# Side-chain swaps in a nanobody against the endoribonuclease YbeY

The nanobody covered a surface of Clostridial endoribonuclease YbeY where a helix bearing acidic side chains, a phenylalanine and an arginine lay beside loops that mixed acidic and hydrophobic residues. All structures and binding effects described here were model predictions, and experiments might show otherwise.

Target sequence: MRSFIRAAIIETLSYEQFPDECEISVTLTDNAGIKALNSQYRGKDKETDVLSFPLIDGEYTDDDLVDGCLPVGDIVISLEKAREQATELGHGINEEVAFLCVHSTLHLLGYDHETSPEDEQDMFFRQNEIMKKFRKQDRK

Starting nanobody sequence: EVQLVESGGGVVQPGGSLRLSCVASRITYRRPSMAWYRQTPGNQRDWLATIINEDTMLYADSVKGRFTVSRDNAKNTVYLQMNSLRPEDTALYYCRDTARKYWGQGTLVTVSS

Backbone model:
């Protein structure tokens, strides 16, 4: 699971041409854990599938580097919710987790699909391209 | 901080053409989507076109077939080629990095006889 998550995130960063020296923290939790974070940081008393906490504003400069590394942000995933969604959508847990990793990494990089229809088209196009490349590499 | 600078605006007759440029003040290490918008006084900005990569461009119905977005990554520049211009195309034109909230100052296009 951990190496699979790392591979999905690396594919996203590579597609977006971010440097190899990026730091992204990933926390795996359950619905109760992510609900607590959603309430604390977003004011929503609900579980969700993923939360993203960016440390950059969609771009970076040399001033953002810490010891040659770019701290991009934090991702929290509810594996419980991911299993529920994989069942509902009729695909495997690995496919759902890969999707959530790609989706949340794009959010860390500044993309947002809720701001406008054109932003949605842009983000979902990128997401689909990344997932295609990841699936090919995962088969090898 | 990355700044976006639009240029190429001016006065043109109906049916004419203009090419707008959008230059980032610093080279970035990533391949962001870039979008063009326009705004008339008292109105919200209208989306016109987005270039996601060299092969994928999106257009608003109002400009499809008349406007073309393109990119020169070596010059860190995005272009908007505007053909068959109409008086209703008169506006302040902006470029935007879609992953960020930064906008340039805009470049004015006036289409009039």
């Amino acid at each position: 699971m951990r190496s699979f998550i790392r591979a999905a995130i690396i594919e996203t960063l590579s597609y977006e041409q971010f440097p190899d020296e990026c730091e992204i923290s990933v926390t795996l939790t359950d619905n109760a854990g992510i609900k607590a974070l959603n309430s604390q940081y977003r004011g929503k008393d609900k579980e969700t599938d993923v939360l993203s906490f960016p440390l950059i504003d969609g771009e970076y400069t040399d001033d953002d580097l810490v010891d040659g590394c770019l701290p991009v942000g934090d991702i929290v995933i509810s594996l419980e919710k991911a299993r529920e969604q994989a069942t509902e959508l009729g695909h495997g847990i690995n496919e759902e987790v890969a999707f959530l990793c790609v989706h949340s990494t794009l959010h860390l990089l500044g993309y947002d699909h809720e701001t406008s229809p054109e932003d949605e088209q842009d983000m979902f196009f990128r997401q689909n391209e990344i997932m295609k490349k990841f699936r090919k590499q995962d088969r090898k | 901080e990355v700044q976006l600078v639009e240029s190429g605006g001016g006065v043109v007759q109906p049916g004419g053409s203009l090419r707008l440029s959008c230059v980032a003040s610093r080279i970035t290490y990533r391949r962001p989507s870039m979008a063009w918008y326009r705004q008339t006084p008292g109105n919200q900005r209208d989306w016109l076109a987005t270039i996601i990569n060299e092969d994928t461009m999106l257009y608003a119905d109002s400009v499809k077939g008349r406007f073309t977005v393109s990119r020169d990554n070596a010059k860190n520049t995005v272009y908007l080629q505007m053909n068959s211009l109409r008086p209703e195309d008169t506006a302040l034109y902006y470029c935007r990095d879609t992953a960020r909230k930064y906008w340039g100052q805009g470049t004015l296009v006036t289409v009039s006889s």

Each design was built on, and compared with, the best one so far, called the current lead. Every swap was in the nanobody, and numbering ran sequentially along each chain.

## R30->G

The CDR1 swap R30->G ranked higher than the starting nanobody and became the current lead. The arginine had rested against target Q17 and F18 and hydrogen-bonded to the backbone of target G58, whereas glycine only grazed target E16, Q17 and F18. Its neighbors gained, however: binder R26 formed a salt bridge with target D63, binder T28 reached target T61, and binder Y29 met target F18. Removing the long side chain probably let the loop settle more closely.

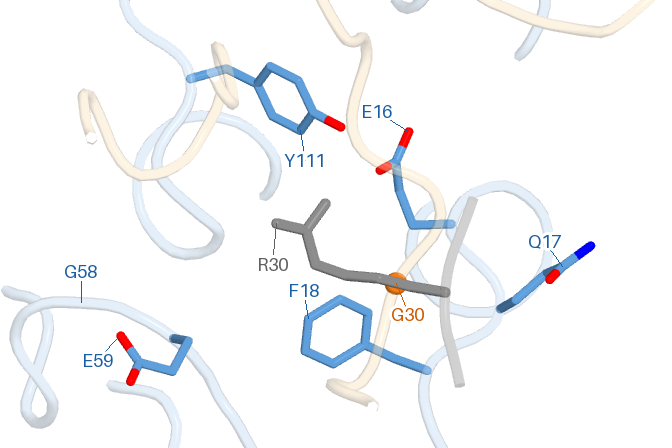
R30->G beside target E16, Q17, F18 and G58, with the old side chain in gray, the new residue in orange and target residues in blue. Dashes in these pictures mark polar contacts in a single prediction; the text follows the consensus of the predictions, so the two can differ.

## G30->S/R31->K/R100->N

Computed binding went down sharply with G30->S/R31->K/R100->N. In the current lead, binder R31 lay along target Y15, E16 and Q17, and binder R100 leaned on target E59. The variant could not be placed reliably, so the loss could not be traced to any one contact or swap.

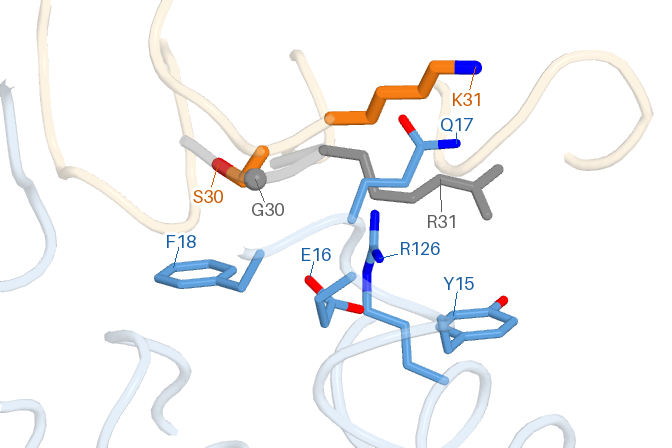
G30->S and R31->K near target Y15, E16, Q17, F18 and R126.

## R26->L/R31->N/T56->Y

The design R26->L/R31->N/T56->Y ranked about level with the current lead and was not kept. Leucine gave up the salt bridge to target D63. Asparagine lost target Y15 but retained the backbone hydrogen bonds to target E16 and R126, while tyrosine lay against target F125 as threonine had. The lost arginine contacts therefore seemed dispensable, unless the swaps offset one another.

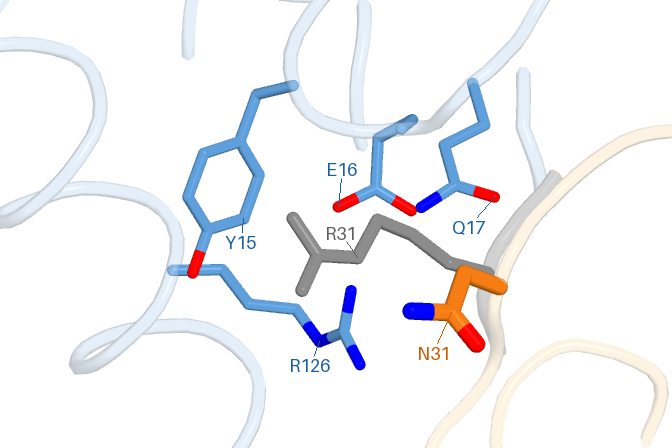
R31->N with target Y15, E16, Q17 and R126.

## I52->P/R96->Q/K101->F

Together, I52->P/R96->Q/K101->F were computed to be strongly unfavorable. Binder I52 had sat against target D122 and F125, and binder R96 and K101 had formed salt bridges with target D119 and D112, respectively. No dependable pose emerged. Removing positive charge opposite an acidic patch may have hurt, as may proline's constraint on CDR2.

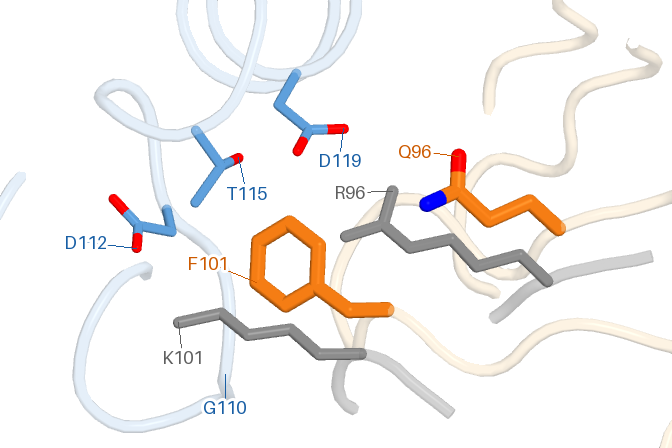
R96->Q and K101->F near target G110, D112, T115 and D119.

## G30->Y/L58->Q/A99->R

With G30->Y/L58->Q/A99->R, the nanobody ranked far lower. Binder L58 had contacted target Q121, and binder A99 had nestled against target Y111. The new complex was too uncertain to interpret, although crowding by large side chains at binder positions 30 and 99 was a plausible cause.

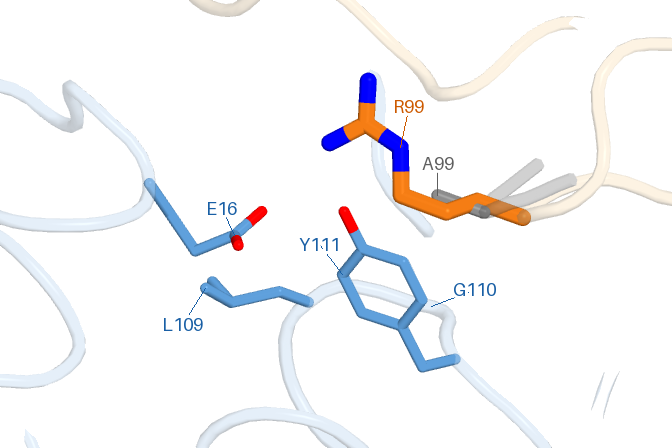
A99->R beside target E16, L109, G110 and Y111.

## T28->S/P32->T/S33->G

The CDR1 swaps T28->S/P32->T/S33->G ranked much worse. Serine lost the packing of binder T28 against target E59 and T61, and glycine removed the hydroxyl through which binder S33 bonded to target D122 and R126. Binder position 32 made little contact either way, but its proline may have braced the loop. The backbone bond from binder Y29 to target Y60 also vanished, suggesting a wider disturbance.

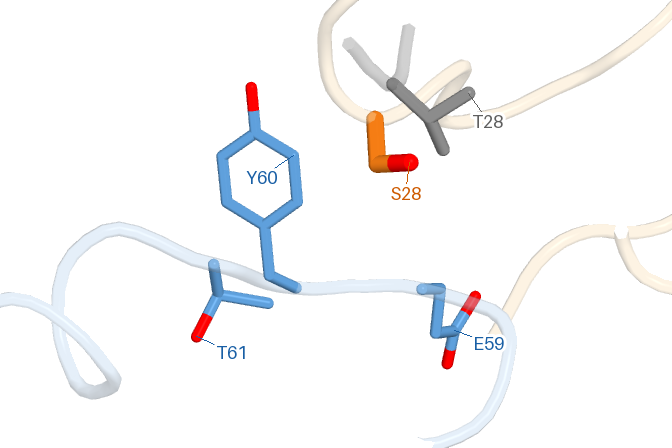
T28->S alongside target E59, Y60 and T61.

## Y29->F/I52->Y/T98->S

Y29->F/I52->Y/T98->S sent computed binding far down. Phenylalanine lacked the hydroxyl that linked binder Y29 to target D62, tyrosine added bulk where binder I52 met the target helix, and serine replaced a threonine bonded to target D122. Without a trustworthy pose, these possible causes could not be separated.

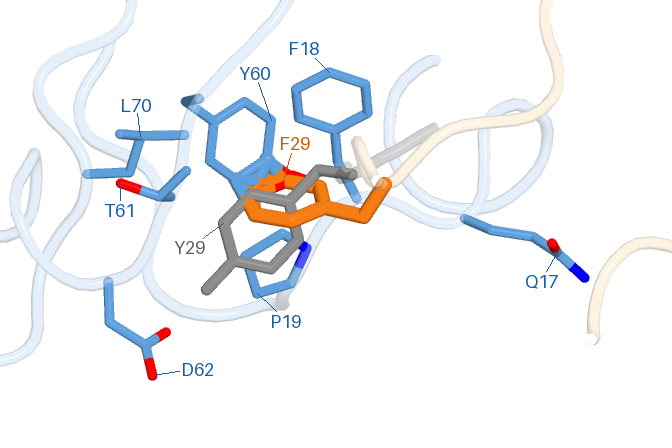
Y29->F among target F18, P19, Y60, T61, D62 and L70.

## L58->Y/A99->P/R100->H

Computed binding went up with L58->Y/A99->P/R100->H, and these swaps joined G30 in the current lead. Tyrosine kept leucine's contact with target Q121 and extended to target F125, a suitable partner for an aromatic ring. Proline touched target G110 as well as Y111, and histidine touched target G58 as well as E59.

New backbone hydrogen bonds joined binder G30 to target Q17 and binder S33 to target Y111, although binder T98 and R31 lost their bonds to target D122 and R126, respectively. Broader packing and a stiffer CDR3 may both have helped.

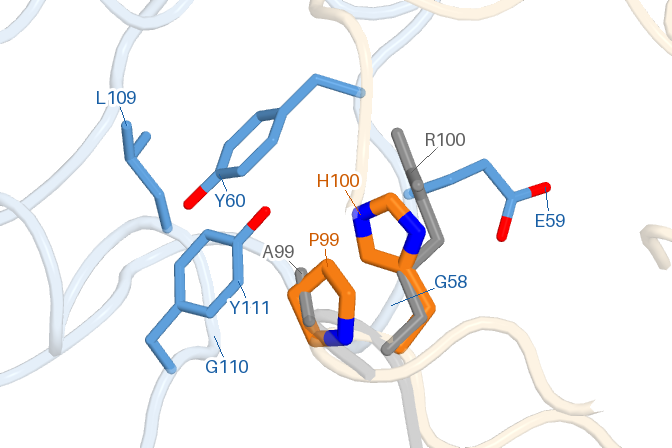
A99->P and R100->H near target G58, E59, G110 and Y111.

## K101->Y

On its own, K101->Y ranked lower than the current lead. Lysine had hydrogen-bonded to the backbone of target G110, whereas tyrosine bonded to target D119. Binder R31 gained contacts, but binder G30, S33 and I52 lost backbone hydrogen bonds to the target. The flexible, positive lysine apparently suited this acidic neighborhood better than a ring.

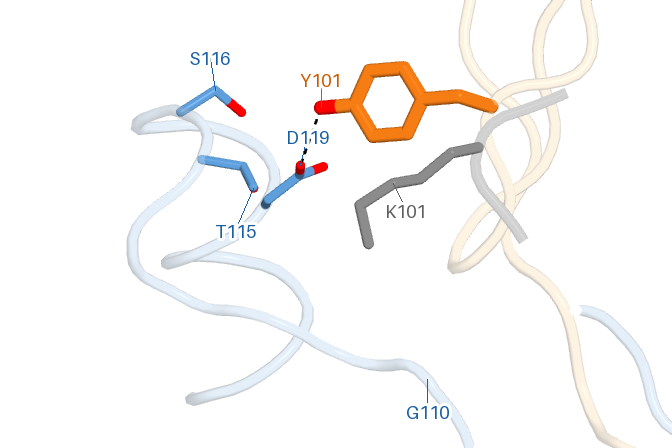
K101->Y with target G110, T115, S116 and D119.

## G30->A

The swap G30->A was computed to be unfavorable. Alanine gained contact with target F18 but lost the backbone bond to target Q17, and binder Y29 no longer packed against target T61, D62 and L70. Even a methyl group seemed enough to unseat the neighboring tyrosine, consistent with the earlier benefit of removing arginine.

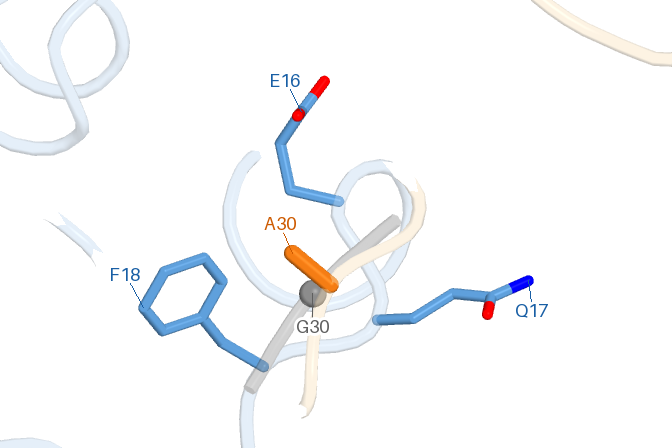
G30->A beside target E16, Q17 and F18.

## T50->P

The design carrying T50->P ranked far worse. Threonine had only brushed target D122, so direct contacts did not explain the result, and the variant had no reliable pose. Proline, which lacks a backbone hydrogen-bond donor, may have distorted the strand leading into the CDR2 loop.

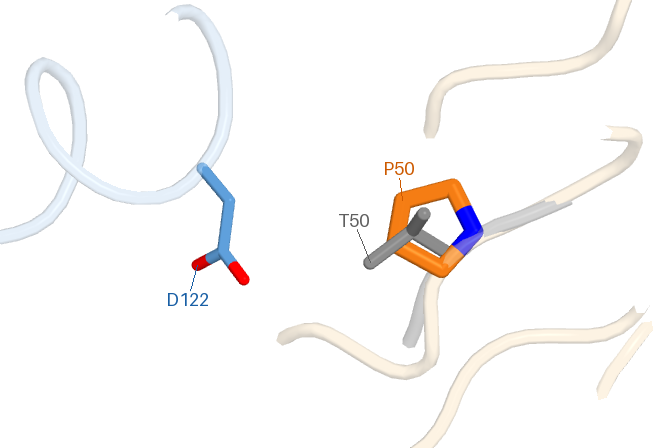
T50->P near target D122, with the variant laid onto the earlier design's pose.

## Y29->F/Y58->R/P99->A

Computed binding fell steeply with Y29->F/Y58->R/P99->A. Phenylalanine preserved the ring's packing but lost the hydrogen bond to target D62. Arginine scarcely reached target Q121 and F125, and alanine gave up target G110. The backbone bonds made by binder G30 and S33 also disappeared. Each swap removed something, so none could be blamed alone.

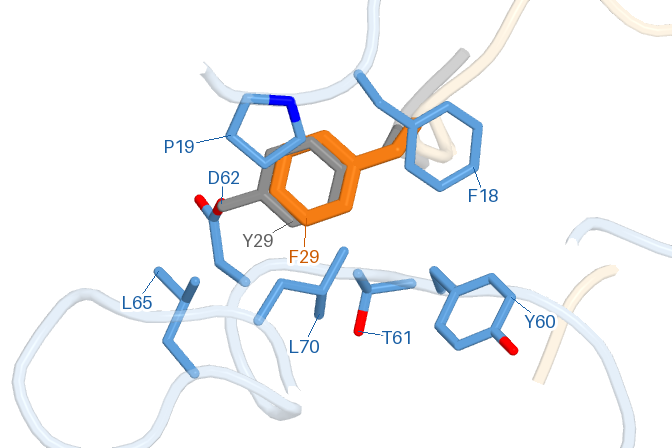
Y29->F with target F18, P19, Y60, D62, L65 and L70.

## H100->R

Reverting through H100->R left the ranking essentially unchanged, and histidine stayed. Arginine kept the contact with target E59 but not with target G58. This implied that the earlier joint gain came mainly from binder Y58, P99 or both.

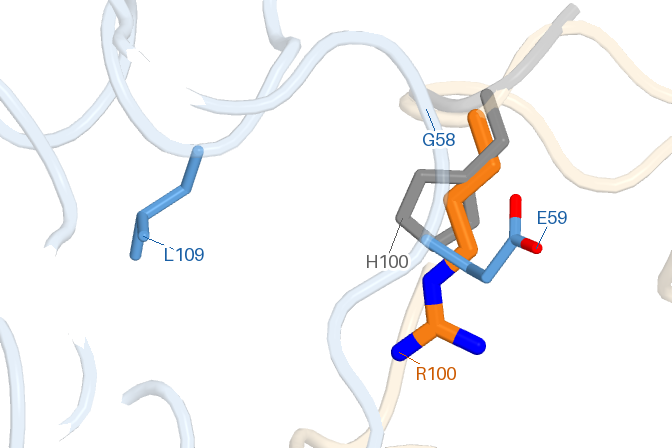
H100->R near target G58, E59 and L109.

## T98->V

T98->V was computed to be roughly neutral and was not carried forward. These similarly shaped side chains both made only glancing contact with target D119 and D122, so the hydroxyl appeared unnecessary in this background. Binder Y37 lost its hydrogen bond to target E118 without evident cost.

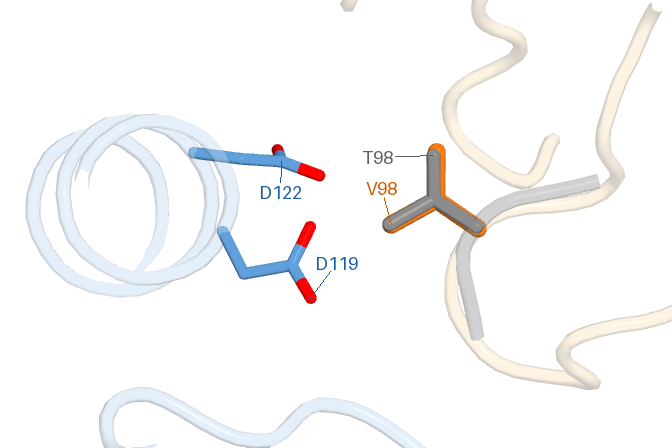
T98->V opposite target D119 and D122.

## G30->R/R31->I/H100->R

The combination G30->R/R31->I/H100->R ranked lower. Binder R30 lay against target Q17 without glycine's backbone bond, and isoleucine lost the hold of binder R31 on target E16 and Q17. Binder R100 touched target G58 but not E59, while binder Y29 lost packing against target P19, T61 and D62. Since H100->R alone had been neutral, the CDR1 swaps were the likelier cause.

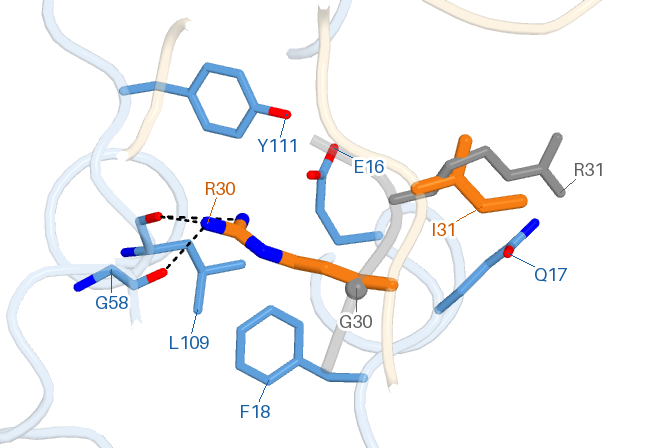
G30->R and R31->I near target E16, Q17, F18 and Y111.

## The design with R30->G/L58->Y/A99->P/R100->H

The best design overall carried R30->G/L58->Y/A99->P/R100->H. It ranked far higher than the starting nanobody, and its interface was predicted with confidence.

Final nanobody sequence: EVQLVESGGGVVQPGGSLRLSCVASRITYGRPSMAWYRQTPGNQRDWLATIINEDTMYYADSVKGRFTVSRDNAKNTVYLQMNSLRPEDTALYYCRDTPHKYWGQGTLVTVSS

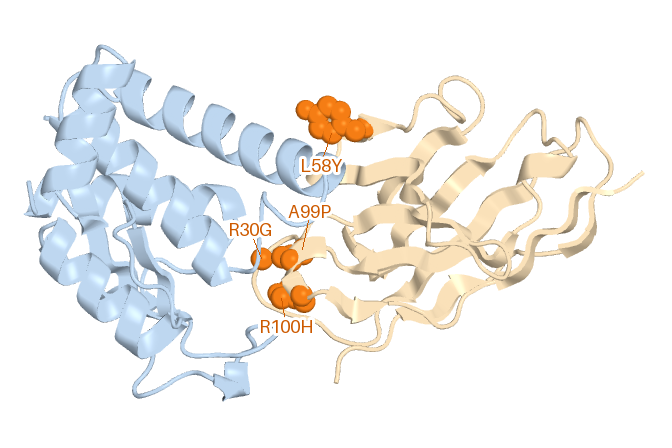
The whole final complex, with the target in pale blue, the nanobody in pale orange and the side chains that differ from the start as orange spheres.

Against the target's loops, the predictions favored glycine at binder position 30, beside a Y29 seated among target F18, P19, Y60 and L70 and bonded to target D62. Along the helix, they favored designs with S33 bonding to target D122 and R126, and with hydrophobic I52 and aromatic Y58 covering target F125. In CDR3, the preferred arrangement placed positive R96 at target D119, compact P99 against target G110 and Y111, and lysine at binder position 101. Of these preferences, only G30 and K101 were isolated by single swaps.

Binder positions 98 and 100 tolerated valine and arginine, respectively, and positions 26, 31 and 56 tolerated one joint change. The predictions argued against a side chain at binder position 30, proline at 50 and an aromatic ring at 101, and more tentatively against removing the hydroxyls of Y29 and S33.